Student: The target is a CARD domain-containing protein from Astyanax mexicanus. The site is a helical surface mixing hydrophobic and charged side chains.

Its sequence is: MCEPCLRSLRQRRVSLVDKLERHIDSLVDLLVAKNVFTRDDREEILYEKGPRGKVRKVLDILECKGEEAARIFISASSQLKESDSKTIDQAPKQTTGGLTK

The starting design, a 92-residue minibinder, is: SSKKAKEKIKEFLEFLKNYAKSKNSKKMKKALKEFIEENEDEDEKLIKRVMDHFFPFFLNIMFADDDKEYTEEKQFKELDEIIKKVEKELNQ

The predicted pose of the binder on its target:
């Protein structure tokens, strides 16, 4: 058995709560848009008091969703953290990820 | 298709190796981010398995920037271990 993404989320739980509470509304919106969370999941999260409790609920729900959901969460949360904490230097792609088909 | 996937992964690993040799943390993080975003919808088994190796590392480098014990030296050591593991799998 291997659930490396979910294990990583457990290991980084405190840091995730600390760094994602300021992004919680955007995070939930992204996870619903990516079909990780249902409308009912969003309702459960919104019921929680305070942004830290909401992030904790997100992580608890992810435990029930599996590794693919955890991967999508990691990608979404990283985008949000990067975009808010620094001046965005998202230069257009050079050829480093070029497609060859 | 499996052949294309291997070539894509090998190219990605070469970029990471170069950035590890030069200790270029910024370009390493950018390359990793781009690979993950480019391939998050990919159904190819090999690419998904490789992504599974990198996702926990990606979480660490993105969310441990305030962790004084998770130094860049440790980050590059972890990266080298992942690269070796993926290369071993590509040769199977």
């Amino acid at each position: 058995m291997c659930e490396p993404c979910l294990r990583s989320l457990r290991q980084r739980r405190v840091s995730l709560v600390d760094k994602l509470e300021r992004h919680i509304d955007s995070l939930v919106d992204l996870l619903v848009a990516k079909n990780v969370f249902t409308r009912d999941d969003r309702e459960e999260i919104l019921y929680e008091k305070g942004p830290r409790g909401k992030v904790r609920k997100v992580l608890d729900i992810l435990e029930c969703k599996g590794e693919e959901a955890a991967r999508i969460f990691i990608s979404a949360s990283s985008q949000l953290k990067e975009s808010d904490s620094k001046t965005i230097d998202q230069a257009p792609k050079q050829t480093t990820g070029g497609l060859t088909k | 298709s499996s052949k294309k996937a291997k070539e894509k992964i090998k190219e990605f690993l070469e970029f990471l190796k170069n950035y590890a040799k030069s200790k270029n943390s910024k370009k390493m993080k950018k390359a990793l981010k781009e690979f993950i975003e480019e391939n998050e919808d990919e159904d190819e088994k090999l690419i998904k398995r490789v992504m599974d190796h990198f996702f926990p590392f990606f979480l660490n480098i993105m969310f441990a920037d305030d962790d004084k014990e998770y130094t860049e030296e440790k980050q590059f050591k972890e990266l080298d271990e992942i690269i070796k593991k993926v290369e071993k799998e590509l040769n199977q």

How should I read the comparisons?

Tutor: Every structure and binding verdict here comes from computation, with no measurement behind it. Each variant is compared with the parent, the best design so far, and its substitutions carry forward only if it ranks better.

Student: What does Lys33Leu, in the binder's second helix, do?

Tutor: It ranks far worse. Lys33 rests against target Glu82 and forms a salt bridge that leucine cannot make. That loss may matter, but the variant has no reliable pose to inspect.

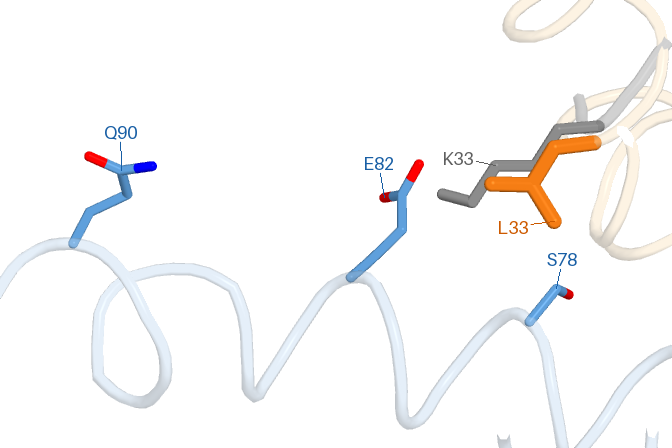
Lys33Leu near target Ser78, Glu82 and Gln90, with the old side chain gray, the new one orange and target residues blue. Here and below, any dashes link polar atoms that lie close in one sampled model; only those that persist from model to model count as bonds in the text.

Student: And Lys33Leu/Phe63Ile, which also changes helix 3?

Tutor: This is a poorer predicted binder. Phe63 nestles among target Leu16, Lys19, Leu20, Ser77, Ser78 and Lys81, with a backbone hydrogen bond to Ser15. Isoleucine reaches only target Arg12, Ser15 and Leu16, suggesting it is too short for the pocket. Leu33 merely grazes the target, and the pose shifts. The contacts don't explain why the pair suffers less than Lys33Leu alone.

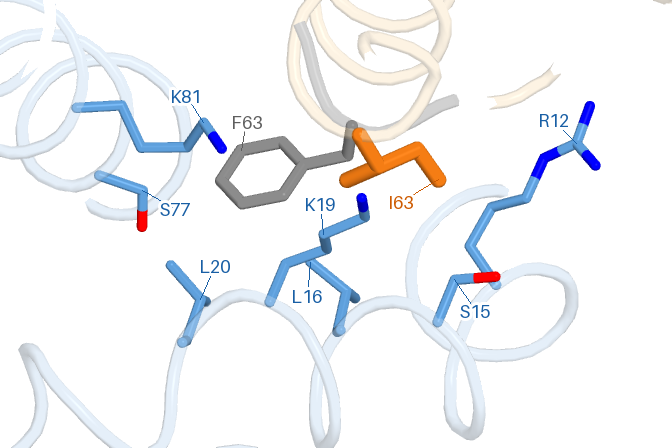
Phe63Ile among target Arg12, Ser15, Leu16, Lys19 and Leu20.

Student: What about Phe55Tyr/Ala64Trp, in helix 3 and the following loop?

Tutor: By the model, it is much less likely to bind. Tyr55 keeps phenylalanine's contacts with target Cys5, Arg71 and Ile74, while Trp64 extends beyond target Arg12 to Ser15, Leu16 and Lys19. However, the binder shifts, and its Asp65 loses a salt bridge to target Lys19. Added bulk at either position may disturb the fit.

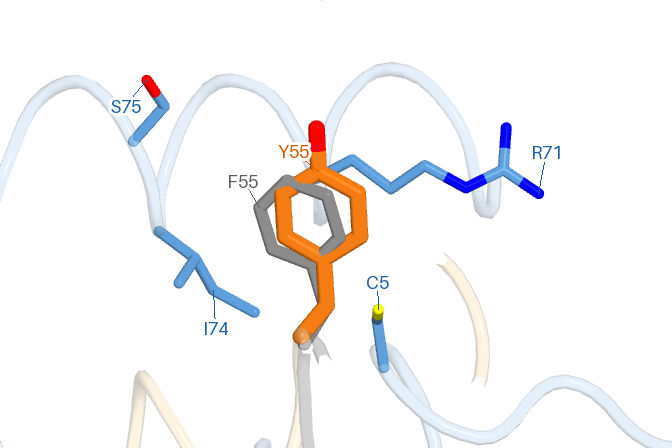
Phe55Tyr beside target Cys5, Arg71, Ile74 and Ser75.

Student: How does Tyr19Thr/Lys33His fare?

Tutor: It ranks far worse, with no dependable pose. Histidine is shorter than lysine and mostly neutral, so probably a poor partner for target Glu82. Binder Tyr19, in helix 1, has no steady target contact but might support the fold. Either change could be responsible.

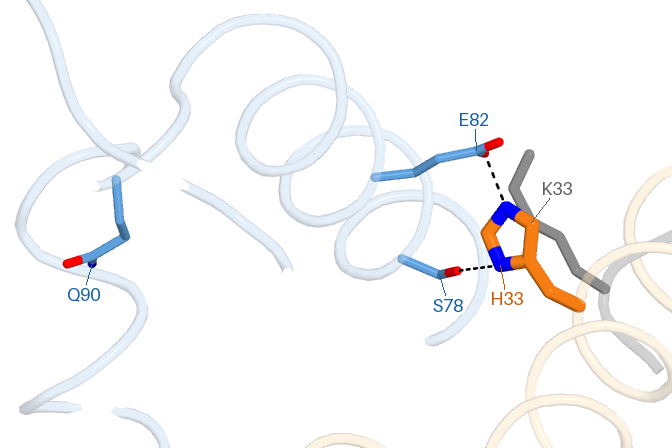
Lys33His near target Ser78, Glu82 and Gln90.

Student: And Phe15Ser/Phe63Tyr?

Tutor: It is predicted to bind much more weakly. Tyr63 touches target Ser15, Leu16 and Lys19 but loses Leu20, Ser77, Ser78 and Lys81, perhaps because its hydroxyl fits poorly there. Binder Asp65 also loses both salt bridges. Binder position 15 makes no lasting target contact either way, though serine could loosen helix 1's packing.

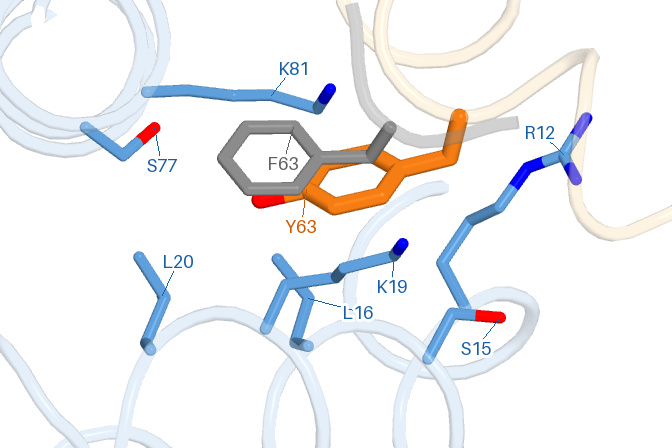
Phe63Tyr among target Ser15, Leu16, Lys19, Leu20 and Ser77.

Student: What happens with Asp52Asn, in helix 3?

Tutor: It ranks better and becomes the parent. Aspartate's salt bridge with target Arg71 gives way to a hydrogen bond and packing against the same residue, and binder Phe58 gains contact with target Ile74. A neutral amide may be easier to bury here than a charge.

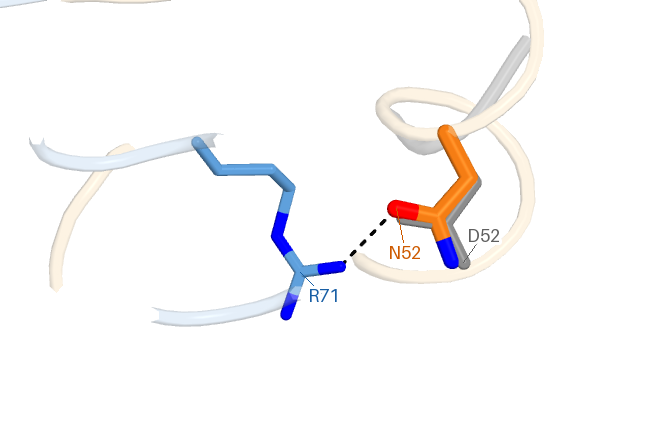
Asp52Asn beside target Arg71.

Student: What about Asp66Asn, in the loop after helix 3?

Tutor: That variant is expected to be a weaker binder. Asp66 forms a salt bridge with target Lys19, which asparagine hardly touches. Unlike at binder position 52, no new packing appears to compensate for the lost charge.

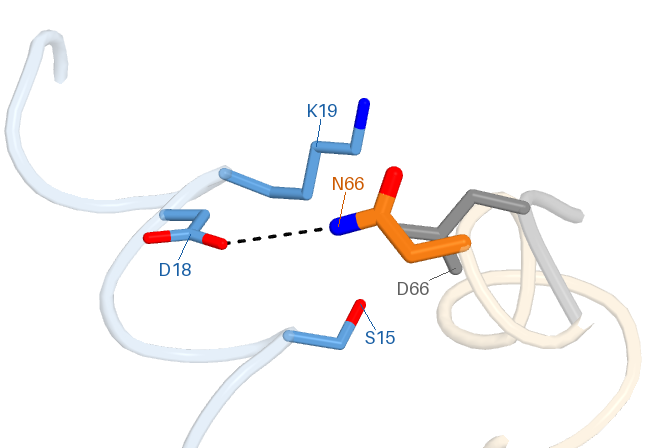
Asp66Asn near target Ser15, Asp18 and Lys19.

Student: And Glu40Gln/Pro56Leu?

Tutor: It ranks far worse and cannot be placed reliably. In the parent, loop residue Glu40 forms a salt bridge with target Lys34 and a hydrogen bond to Ser75, while Pro56 in helix 3 sits against target Pro4 and Cys5. Glutamine removes the charge and leucine adds bulk, but their effects cannot be separated.

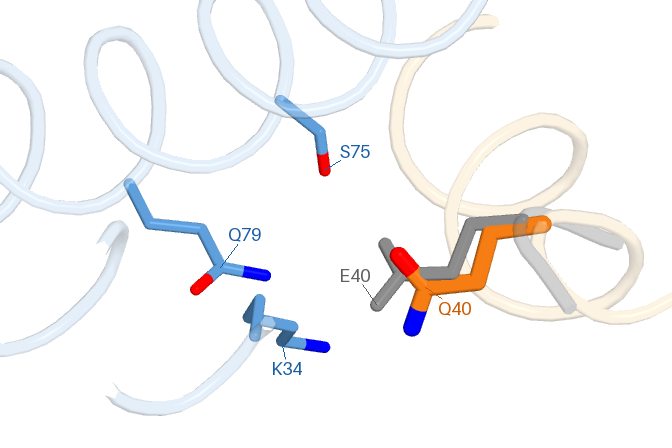
Glu40Gln, overlaid on the parent's pose, near target Lys34, Ser75 and Gln79.

Student: What does Pro56Met do alone?

Tutor: It makes a much poorer predicted binder, again without a trustworthy pose. Proline's compact ring may suit the close approach to target Pro4 and Cys5, or its backbone constraint may shape helix 3. Long, flexible methionine offers neither.

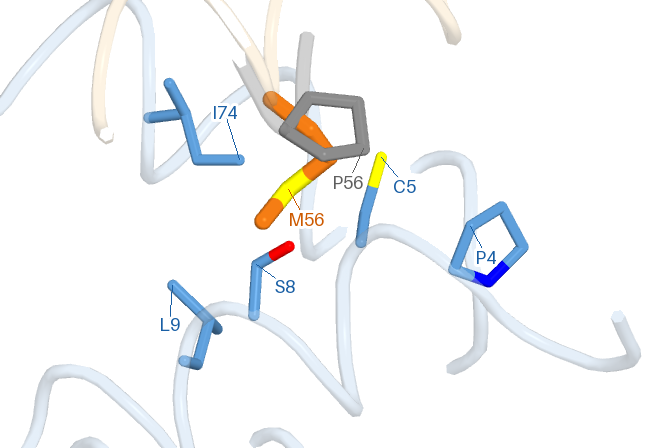
Pro56Met, overlaid on the parent's pose, near target Pro4, Cys5 and Ser8.

Student: How about Glu40Val/Phe58Met?

Tutor: The model finds it far less likely to bind. Val40 trades glutamate's polar bonds for packing against target Ile72 and Ser75, and Met58 in helix 3 keeps the ring's contacts with target Ile74 and Ser78. Yet the binder moves, and its Phe63 loses target Leu20, Ser77 and the bond to Ser15, which may be the real cost.

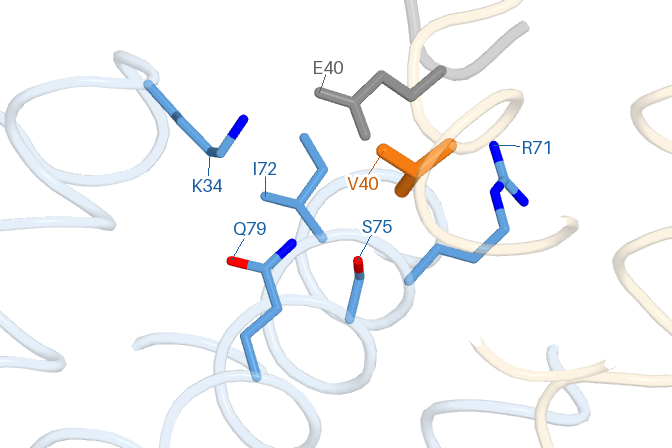
Glu40Val near target Lys34, Arg71, Ile72 and Ser75.

Student: And Phe58Asn?

Tutor: It ranks far worse. Small, polar asparagine only brushes target Ile74 and Ser78, where the ring lies snugly. Binder Phe63 also loses target Ser77 and its bond to Ser15, so Phe58 probably helps seat that neighbouring ring.

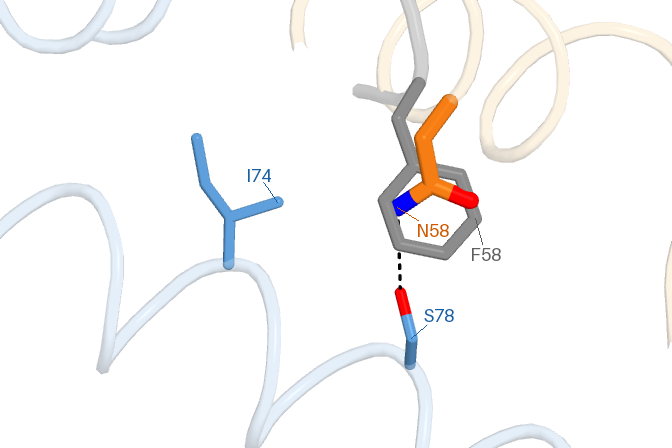
Phe58Asn beside target Ile74 and Ser78.

Student: What about Asn52Asp/Pro56Ala?

Tutor: Much weaker binding is predicted, and no clear pose emerges. Aspartate restores the less favored partner for target Arg71. The variant is thus the starting design plus Pro56Ala, and since that design has a defined pose, smallness alone seems insufficient to replace proline against target Pro4 and Cys5.

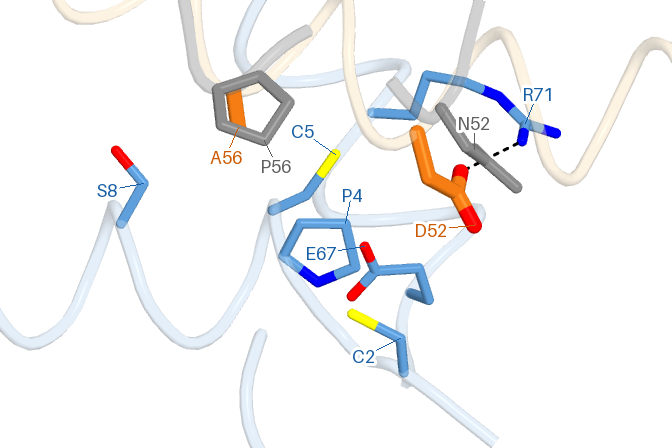
Asn52Asp/Pro56Ala near target Pro4, Cys5 and Arg71.

Student: How does Ala64Pro fare?

Tutor: It ranks far worse. Alanine's packing against target Arg12 is replaced by a backbone hydrogen bond to target Ser15. Binder Asp65 abandons target Lys19 and Lys81 for Arg12, which loses its salt bridge with binder Asp67. Proline's rigidity plausibly misdirects this acidic loop.

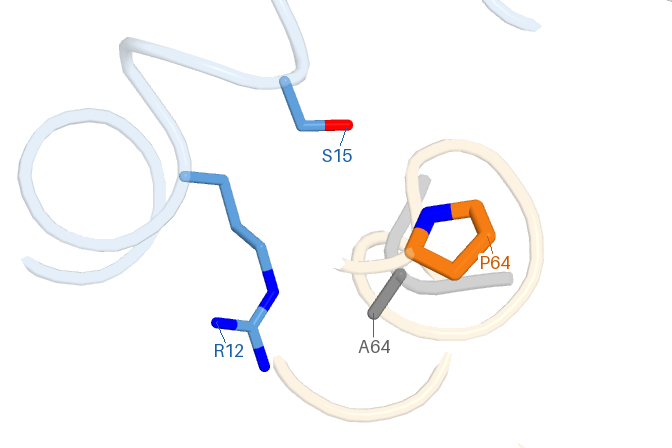
Ala64Pro beside target Arg12 and Ser15.

Student: And Glu40Leu/Phe55Ala?

Tutor: This is a far better predicted binder, and both substitutions join Asp52Asn in the parent. Leu40 gives up glutamate's polar bonds to lie against target Arg71, Ile72 and Ser75. Ala55 keeps target Arg71 but lets go of Cys5 and Ile74, while binder Met51 newly meets that arginine. Some contacts disappear, including binder Asp66's salt bridge and Phe58's contact with target Ile74. Removing the ring may let leucine and methionine close around the arginine's stem, though neither substitution can be credited alone.

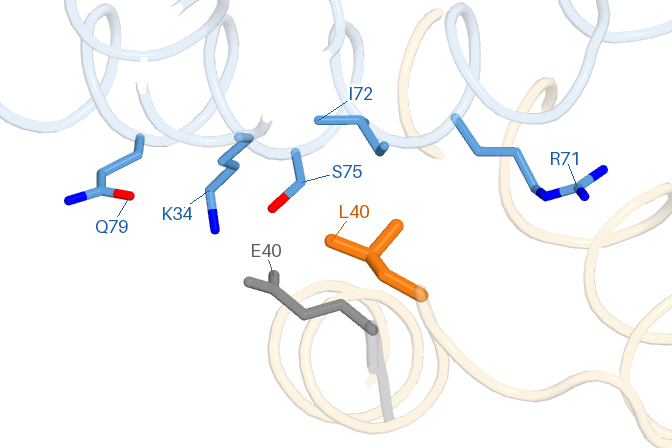
Glu40Leu near target Lys34, Arg71, Ile72 and Ser75.

Student: What does Ala64Pro do in this parent?

Tutor: Again it ranks far worse. Ala64 now scarcely reaches target Arg12, and proline once more brings a backbone bond to target Ser15. Despite some new contacts, binder Leu40 and Ala55 lose target Arg71, and binder Asp65 stops packing against target Lys19. A stiffer loop seems to disturb even distant packing.

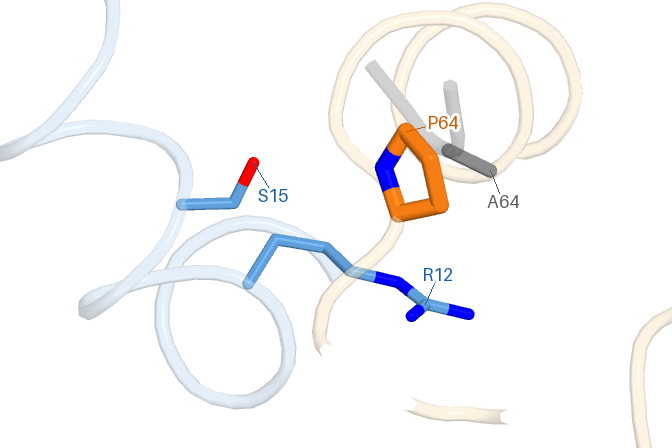
Ala64Pro near target Arg12 and Ser15.

Student: What about Asp41Lys, in the loop beside Leu40?

Tutor: It is expected to be a much weaker binder. Asp41 has no steady target contact, and lysine only skims target Lys34, Glu68 and Ile72. The pose shifts, and binder Phe63 loses target Leu20, Ser77 and the bond to Ser15. Reversing the charge may unseat the binder for little local gain.

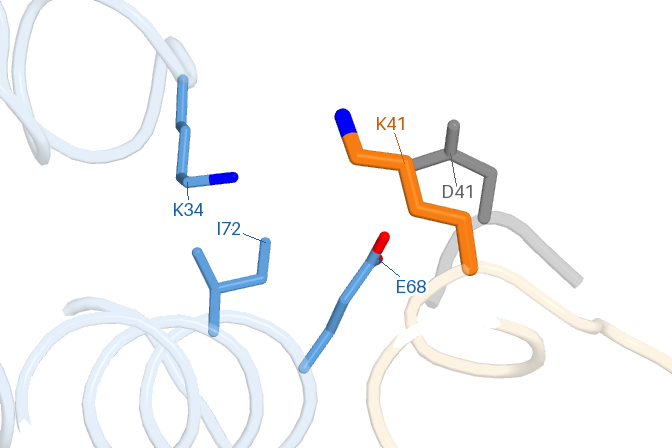
Asp41Lys near target Lys34, Glu68 and Ile72.

Student: And Glu37Leu/Phe63Ile?

Tutor: It ranks far worse. In helix 2, Glu37 only grazes target Ser75, whereas leucine meets Gln79. Ile63 touches just target Arg12 and Lys19, leaving most of the ring's pocket. The binder shifts, losing its Lys33 salt bridge and the packing of Leu40 and Ala55 against target Arg71. I suspect the missing ring, although Phe63Ile never appears alone.

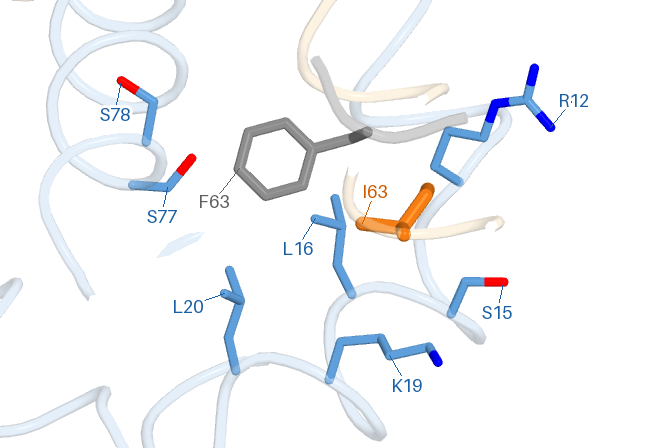
Phe63Ile among target Arg12, Leu16, Lys19, Leu20 and Ser77.

Student: Which design is best overall?

Tutor: Glu40Leu/Asp52Asn/Phe55Ala, which ranks far better than the start and has a confidently predicted interface.

Its sequence is: SSKKAKEKIKEFLEFLKNYAKSKNSKKMKKALKEFIEENLDEDEKLIKRVMNHFAPFFLNIMFADDDKEYTEEKQFKELDEIIKKVEKELNQ

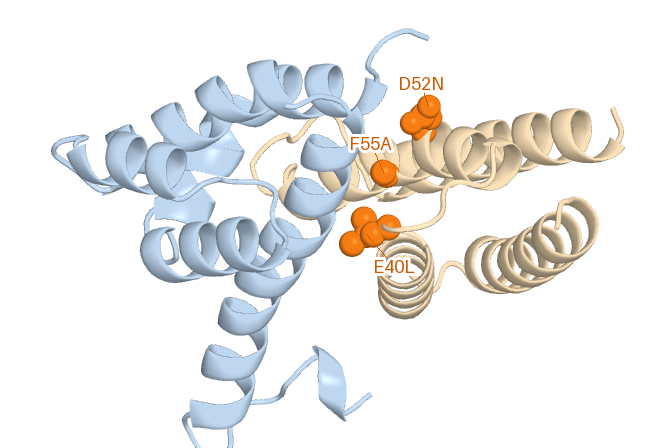
The final complex, with the target pale blue, the binder pale orange and side chains that differ from the start as orange spheres.

Student: So what does this target want from a binder?

Tutor: The predictions favor a hydrophobic face on helix 3: Pro56 against target Pro4 and Cys5, Phe58 against target Ser78, Leu59 against target Leu9, Leu16 and Ile74, and Phe63 in the pocket by target Leu16 and Leu20. Around target Arg71, they favor neutral packing, from an amide at binder position 52 and leucine at 40 paired with alanine at 55.

Complementary charges belong at the edges, with binder Lys33, Lys48, Asp65 and Asp67 meeting target Glu82, Glu68, Lys81 and Arg12, respectively.

The predictions argue against replacing binder Lys33, Pro56 or Phe58, or putting proline at 64 or lysine at 41. Keeping Phe63 also looks wise, though that evidence comes from paired substitutions. A new contact seldom seems to pay if it pulls the binder off these anchors.